Reshaping a minibinder against DksA

An arginine projects from a long helix of DksA, offering both a positive charge to pair with and a stretch of hydrocarbon to lean on. Leucines and more basic residues surround it. DksA, an RNA polymerase-binding transcription factor from Pseudomonadota, is the target here for a helical binder of 72 residues. All structures and outcomes below come from prediction, not measurement.

Target: MSEPITLPEGYQPSEEETYMNDYQLEFFRRRLLAWKNELQQEENHASELLQENDWRQADDVDRASLESDTTLELRTTERYHKLIKKIDEALERIQDGSFGYCDETGEEIGLKRLLARPIATLSIEAKERQERLEKQHRKS

Starting binder: MSEAKRKRIEELLRFLEEVAKENGLPPEIYESYLKEARKMFEASSIEKLERIARKFAPMLIIEATLYAEENQ

Computed backbone of the complex, before any changes:
């Protein structure tokens, strides 16, 4: 078994160290896991509040209002699950060694971008190229 | 609907609009969410309005995050 990675107290990724070294990867793994756990707690709380303070007791609530509440609950659940899936995919990229590298070009995504958007899969440059191609397609 | 309820609904819709703007959702997306919120507020008792708004605010933040990942 490999030894567990212990992060120095107060550790923050920096440009002065090797990109996506074991410390940086562990930092992002912990950040992603914490974010996933927070989202799961938020999803459970939101779902509870919609169901628990139920519509049966509301003044003059009709069946159409109840159907709208159900649709919002399903939509909210789907949005949380979509984001959690992206986090799980980022965790898989950490496991397989591809985290931090652009899916299209293989170049570094960069620490600044990943600190703000840890589930990003494209560099800024690749993202801008994609937008330019989409504008060319719309012209045709 | 009472005057107090109407004033509270407008207050909560302004709050939700500010959450959406501060998190970078464009009007064509967040205006649809505000319309949904208004319908829910109007169908609910005044006592439930703040709780509904507290559920809607995280949804706007999640939607803003997904929008940024798909468009930035």
């Amino acid at each position: 078994m490999s030894e567990p990675i212990t992060l120095p107290e107060g550790y923050q990724p920096s440009e002065e160290e090797t990109y996506m070294n074991d410390y940086q990867l562990e930092f992002f793994r912990r950040r992603l896991l914490a974010w996933k756990n927070e989202l799961q707690q938020e999803e459970n709380h939101a779902s509870e509040l919609l169901q628990e303070n139920d519509w049966r007791q509301a003044d003059d609530v009709d069946r159409a209002s109840l159907e709208s509440d159900t649709t919002l609950e399903l939509r909210t659940t789907e949005r949380y699950h979509k984001l959690i899936k992206k986090i799980d995919e980022a965790l898989e990229r950490i496991q397989d060694g591809s985290f931090g590298y652009c899916d299209e070009t293989g170049e570094e995504i960069g620490l600044k971008r990943l600190l703000a958007r840890p589930i990003a899969t494209l560099s800024i440059e690749a993202k801008e190229r994609q937008e330019r191609l989409e504008k060319q397609h719309r012209k045709s | 609907m009472s005057e107090a309820k109407r004033k509270r609904i407008e207050e909560l819709l302004r709050f939700l609009e500010e959450v959406a703007k501060e998190n970078g959702l464009p009007p064509e997306i967040y205006e649809s969410y505000l319309k949904e919120a208004r319908k829910m507020f109007e169908a609910s008792s005044i006592e439930k309005l703040e709780r509904i708004a507290r559920k809607f605010a995280p949804m706007l933040i999640i939607e803003a995050t997904l929008y940024a990942e798909e468009n930035q």

That arginine is the target's R79. The binder lays its third helix across it, running from target L49 at one end to I119 at the other, while its second helix reaches target D69, L72 and R75. Each trial makes a few swaps in the binder and is compared with the baseline, the best design so far.

Trial 1 swaps R to E at position 51, K to M at 55 and E to D at 70. The arginine touches target L49 and hydrogen bonds to its backbone, the lysine rests on L49 and L50, and the glutamate pairs with K82 and makes a backbone hydrogen bond to K127. The variant comes out far ahead in the prediction, and all three swaps enter the baseline. The pose shifts. The binder's E51 still touches L49, its D70 keeps only the K82 salt bridge, and its M55 covers A46, L49 and L50. Trading a charge for methionine on this nonpolar patch plausibly helps, though no swap is tested alone.

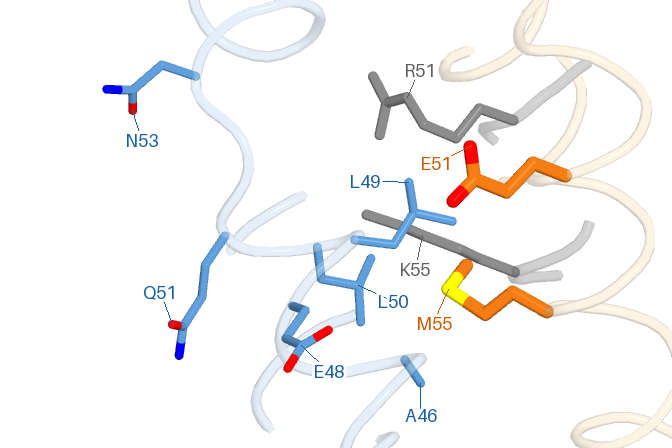
K to M at 55 and R to E at 51 near target A46, L49 and L50, with old side chains gray, new ones orange and target residues blue. Here and below, any dashes link polar atoms that lie close in one sampled model; only those that persist from model to model count as bonds in the text.

Trial 2 swaps E to Y at position 51, L to F at 66 and N to E at 71. The glutamate rests on target L49, the leucine sits among R79, K82, L83 and K86, and the asparagine grazes K127 and E131. Predicted binding is far worse. No reliable pose emerges, so there are no new contacts to explain the loss.

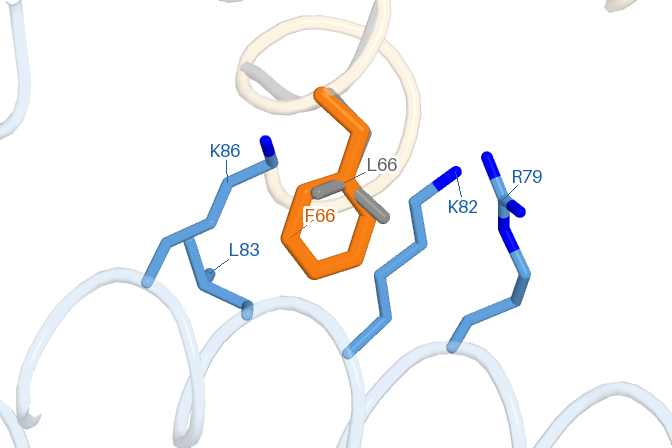
L to F at 66, overlaid on the baseline pose beside target R79, K82, L83 and K86.

Trial 3 swaps E to Q at position 63 and E to L at 69. The first glutamate forms salt bridges with target R75 and R79; the second touches I119 and makes a backbone hydrogen bond to K127. This pair falls far behind in the prediction. The binder's Q63 still hydrogen bonds to R79 but has no charge to offer, while its L69 lies against K86 and I119. Losing the salt bridges is a likely cost, since both swaps remove negative charge facing a basic surface.

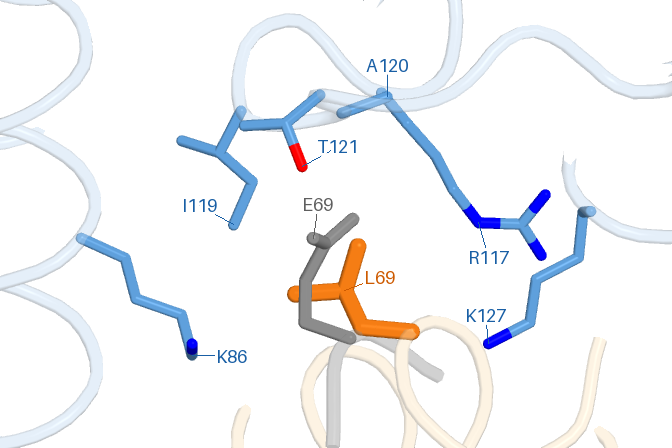
E to L at 69 near target K86, I119 and K127.

Trial 4 swaps E to Q at position 51, T to V at 65 and N to Q at 71. The old residues touch, respectively, target L49, target W35 and, faintly, K127 and E131. The prediction is essentially unchanged, so the baseline stays. Each replacement keeps the same neighbors, suggesting that neither the charge at 51 nor the hydroxyl at 65 is essential.

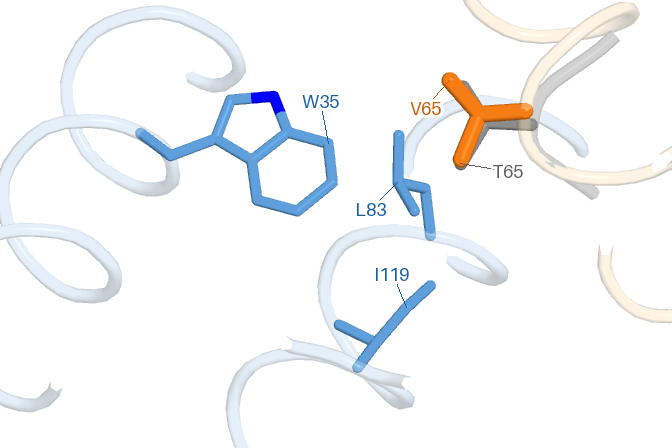
T to V at 65 beside target W35, L83 and I119.

Trial 5 swaps I to V at position 29, in the second helix, and L to M at 66. The isoleucine has no lasting contact with the target, while the leucine meets R79, K82, L83 and K86. The variant is predicted to bind worse. Methionine keeps the other neighbors but lets go of R79, and valine stays off the target. A branched leucine may fill this spot better, although a smaller residue at 29 could also loosen the binder's own fold.

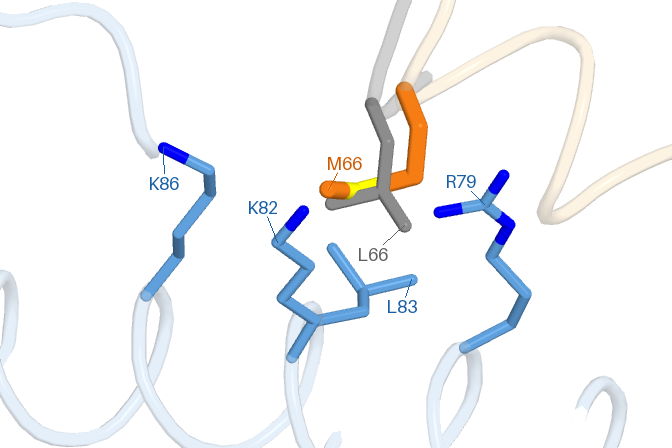
L to M at 66 among target R79, K82, L83 and K86.

Trial 6 swaps E to R at position 51, T to I at 65 and E to F at 69. These residues start out against target L49, W35 and I119 respectively, with 69 also bonded through the backbone to K127. The result is about level with the baseline. Arginine pairs with target E52, isoleucine adds L83, and phenylalanine spreads over K86, I119 and T121. The extra contacts bring no net gain, and the harmless return of arginine hints that position 51 is not the main source of the gain in trial 1.

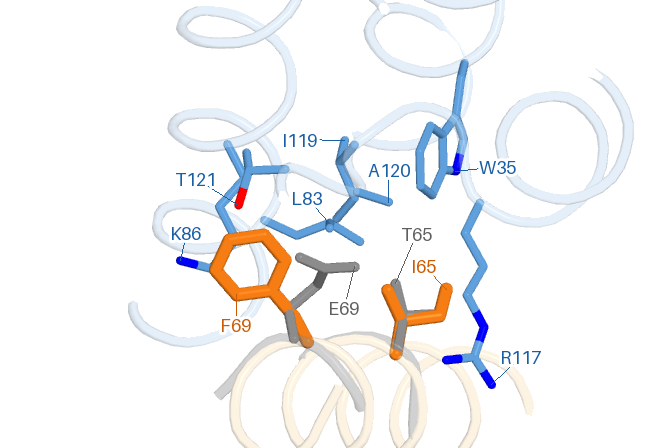
E to F at 69 and T to I at 65 near target W35, L83, K86, I119 and T121.

Trial 7 swaps K to R at position 48 and E to A at 63. The lysine pairs with target E52, and the glutamate with R75 and R79. In the prediction, the variant comes out behind. The new arginine reaches both E52 and D54, and the binder's Y33 gains a hydrogen bond to target R79, but alanine hardly reaches R79. A salt bridge added at the edge apparently cannot replace those lost at the center.

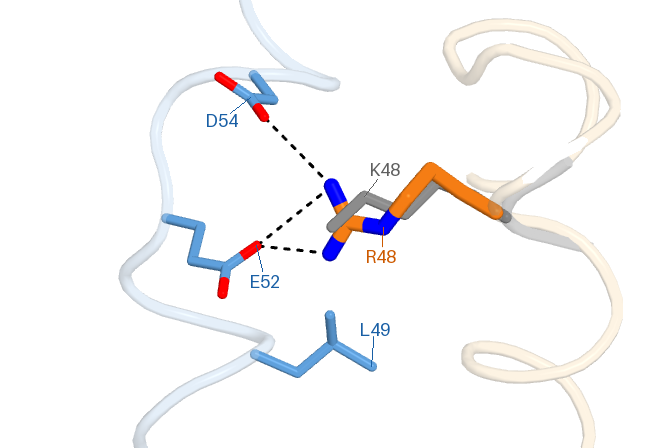
K to R at 48 near target L49, E52 and D54.

Trial 8 swaps L to S at position 66 and E to A at 69. The leucine nestles between target L83 and the stems of R79, K82 and K86, while the glutamate contacts I119 and K127. The smaller pair is predicted to bind far worse. Serine only brushes R79, and alanine makes no consistent contact. Short side chains probably leave this end of the helix with too little to hold.

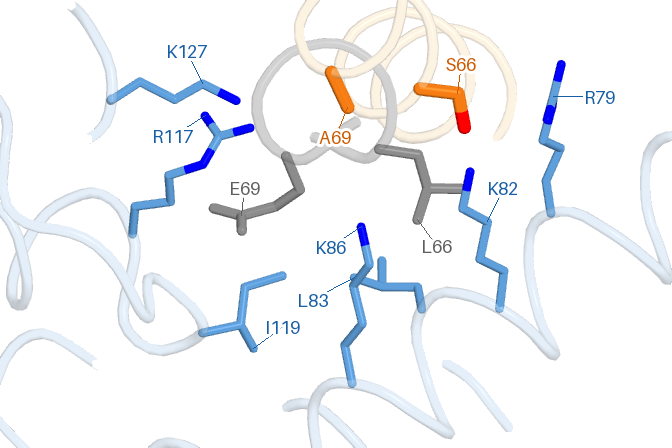
L to S at 66 and E to A at 69 facing target R79, K82, L83, K86 and I119.

Trial 9 swaps E to L at position 36, E to L at 63 and N to I at 71. The first glutamate hydrogen bonds to target S68, touches L72 and sits near the like charge of D69. The second pairs with R75 and R79, and the asparagine skims K127 and E131. The prediction puts this variant far behind. The leucine at 36 meets target W55, D69 and L72, and the isoleucine finds K82 and K86, but the leucine at 63 scarcely touches R79. Added nonpolar contact seems a poor exchange for the acid at 63.

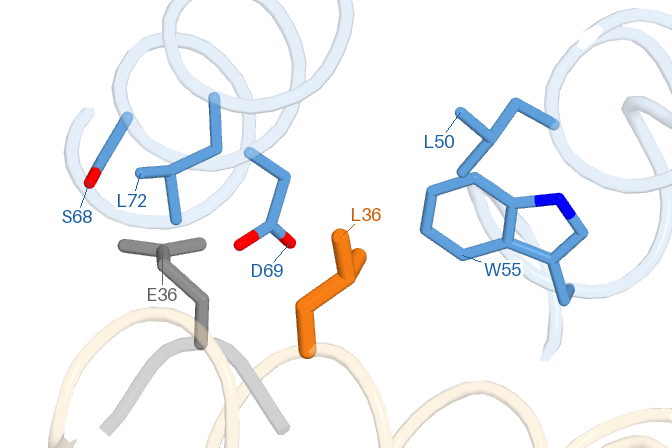
E to L at 36 near target W55, S68, D69 and L72.

Trial 10 swaps S to P at position 44, in a loop, and E to V at 69. The serine grazes target W55, and the glutamate contacts I119 and K127. Predicted binding holds steady. Proline settles against W55, and valine against K86 and I119. Position 69 can evidently do without its charge, which points toward 63 as the costlier swap in trial 3.

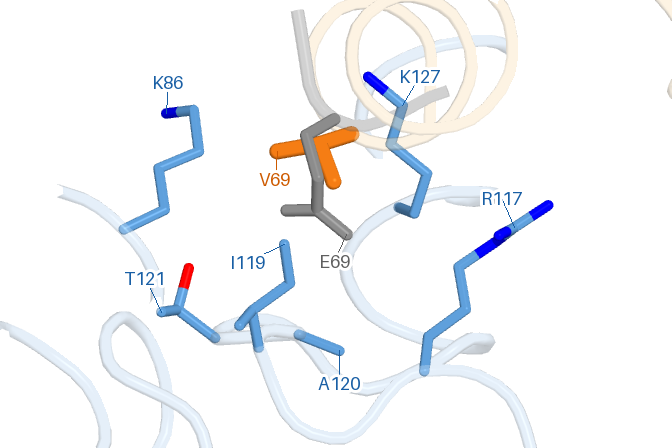
E to V at 69 beside target K86, I119 and K127.

Trial 11 swaps M to I at position 40, M to L at 55 and P to L at 58. The first methionine lies on target L50 and W55, the second on A46, L49 and L50, and the proline on E42. The variant is predicted to bind worse. Both leucines keep the old partners, but isoleucine trades L50 for D69, and the binder's K39 and K48 lose their bonds to target S68 and E52. Branched side chains may fit less easily than methionine, though the contacts single out no culprit.

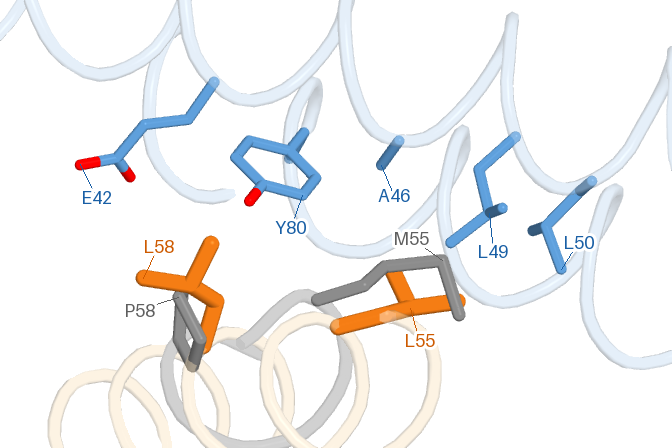
M to L at 55 and P to L at 58 near target E42, A46, L49 and L50.

Trial 12 swaps S to T at position 32, M to Y at 40 and Q to L at 72. The serine brushes target R75, the methionine covers L50 and W55, and the glutamine makes a backbone hydrogen bond to K127. Neither design leads in the prediction. Tyrosine keeps L50 and W55, adds L72 and hydrogen bonds to D69, while the other two replacements make little or no contact. There appears to be room for a ring at 40, with any benefit perhaps offset elsewhere.

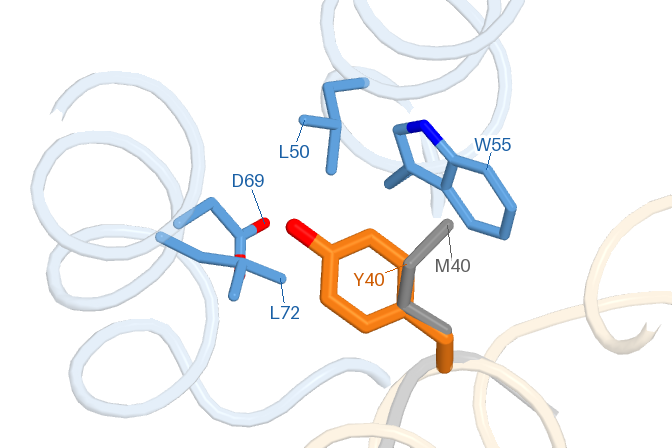
M to Y at 40 among target L50, W55, D69 and L72.

Trial 13 swaps K to R at position 39 and I to L at 62. The lysine hydrogen bonds to target S68, and the isoleucine touches target L39, R79, Y80 and L83. This variant is predicted to bind better, and both swaps join the baseline. Arginine forms a salt bridge with D69, hydrogen bonds to the S65 backbone and leans on S68, despite the nearby positive R56. Leucine keeps R79, Y80 and L83. The binder's A43 also gains a backbone bond to target Q57, and its S44 and K48 close onto W55. Arginine's broad charged tip may anchor this region, but the two swaps cannot be separated.

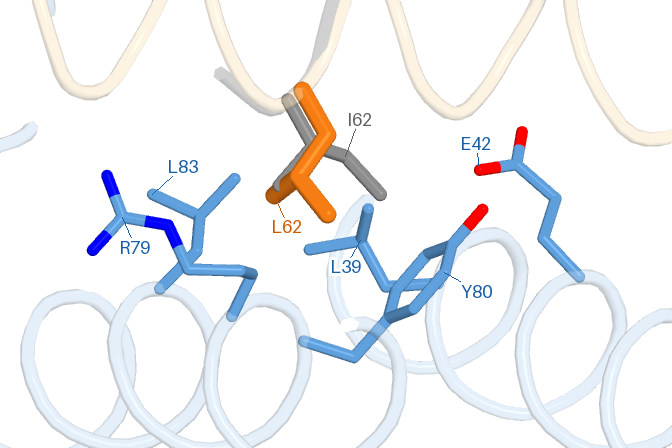
I to L at 62 beside target L39, R79, Y80 and L83.

Trial 14 swaps E to A at position 36 and E to H at 69. The first glutamate now only skims target S68 and L72; the second touches K86 and I119 and keeps its backbone bond to K127. The prediction barely moves. Alanine rests on L72, and histidine preserves the contacts at 69, so neither acid seems essential.

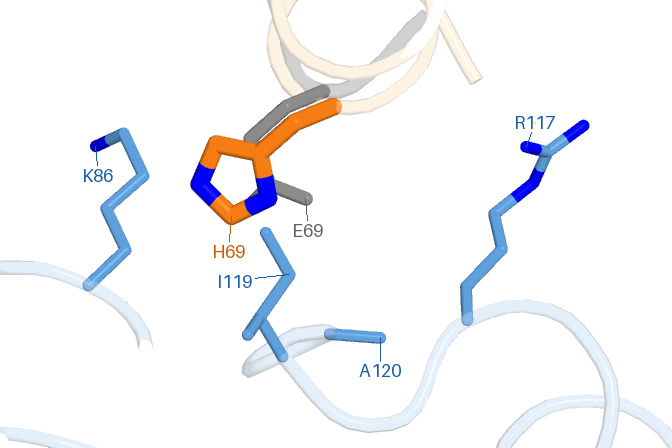
E to H at 69 near target K86, R117 and I119.

Trial 15 swaps L to K at position 62, L to E at 66 and E to M at 69. The leucines together cover target R79, Y80, K82, L83 and K86, and the glutamate contacts K86, I119 and K127. The variant lands far behind in the prediction, with no dependable pose. Placing charges against L83 is a plausible cause, even though the surrounding surface is basic.

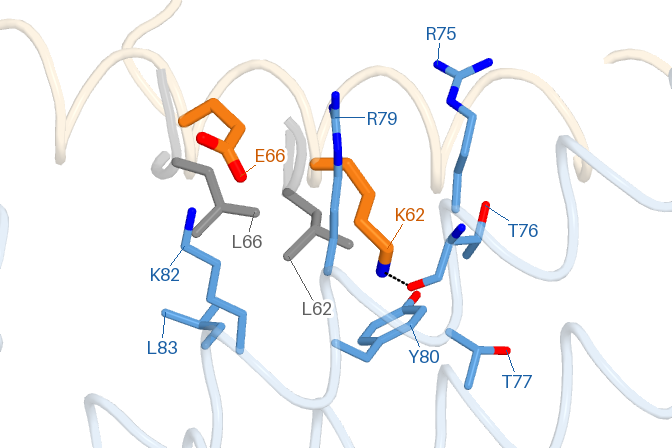
L to K at 62 and L to E at 66 facing target R79, Y80, K82 and L83.

Trial 16 swaps E to V at position 36, E to Y at 51 and E to R at 69. The first glutamate grazes target S68 and L72, the second rests on H45, and the third meets K86, I119 and K127. Binding is predicted to be far worse, and the complex has no trustworthy arrangement to inspect. Arginine at 69 may be repelled by its basic neighbors, but tyrosine at 51, shared with trial 2, is also suspect.

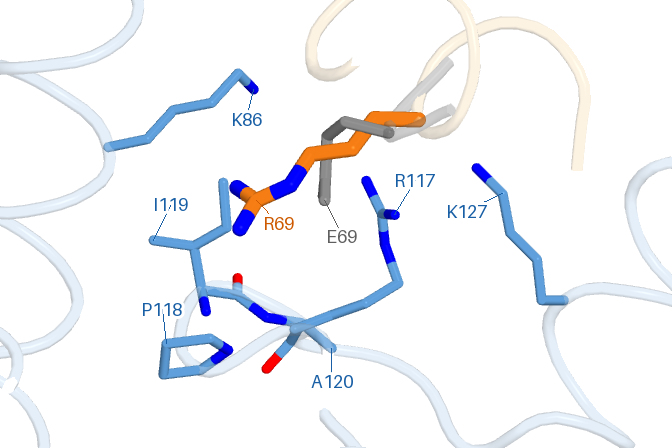
E to R at 69, overlaid on the baseline pose near target K86, R117, I119 and K127.

Trial 17 swaps E to Q at position 63 and L to F at 66. The glutamate pairs with target R75 and R79, and the leucine sits among R79, K82, L83 and K86. The pair comes out far behind in the prediction. Glutamine retains only a hydrogen bond to R79, phenylalanine loses K86, and the binder's E69 slips off target I119. Lost charge and a poorly fitting ring probably both contribute.

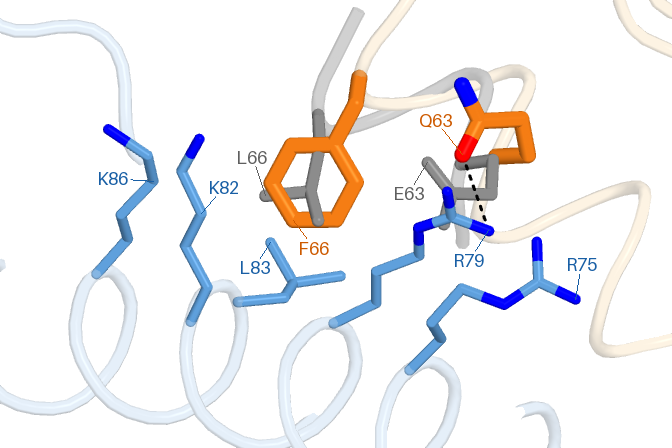
L to F at 66 and E to Q at 63 near target R75, R79, K82, L83 and K86.

The best design is the one from trial 13, carrying R39, E51, M55, L62 and D70. It is predicted to bind far better than the starting binder, with a confidently modelled interface.

Final binder: MSEAKRKRIEELLRFLEEVAKENGLPPEIYESYLKEARRMFEASSIEKLEEIARMFAPMLILEATLYAEDNQ

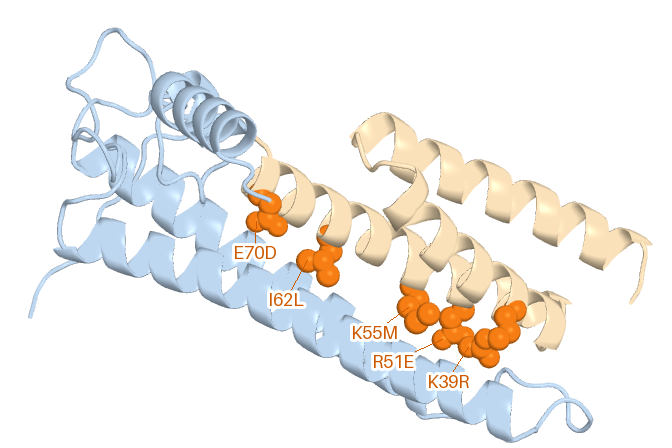
The whole final complex, with the target pale blue, the binder pale orange and side chains that differ from the start as orange spheres.

Against DksA, the predictions favor an acid framed by nonpolar side chains along the binder's third helix. Glutamate at 63 pairs with target R75 and R79, and leucines at 62 and 66 cover L83 and the stems of nearby basic residues. Every variant that replaces the residue at 63 or 66 falls behind, though always alongside other swaps. The best design also uses methionine at 55 on target A46, L49 and L50, F56 and M59 of the binder on target L72, and arginine at 39 beside target D69.

Position 65 accepts small or branched side chains against target W35, and 69 tolerates valine, phenylalanine or histidine against I119, without a predicted gain. The predictions argue against neutralizing 63, shrinking or enlarging 66, and putting charges at 62 and 66. Less certainly, they discourage tyrosine at 51 and alanine or arginine at 69.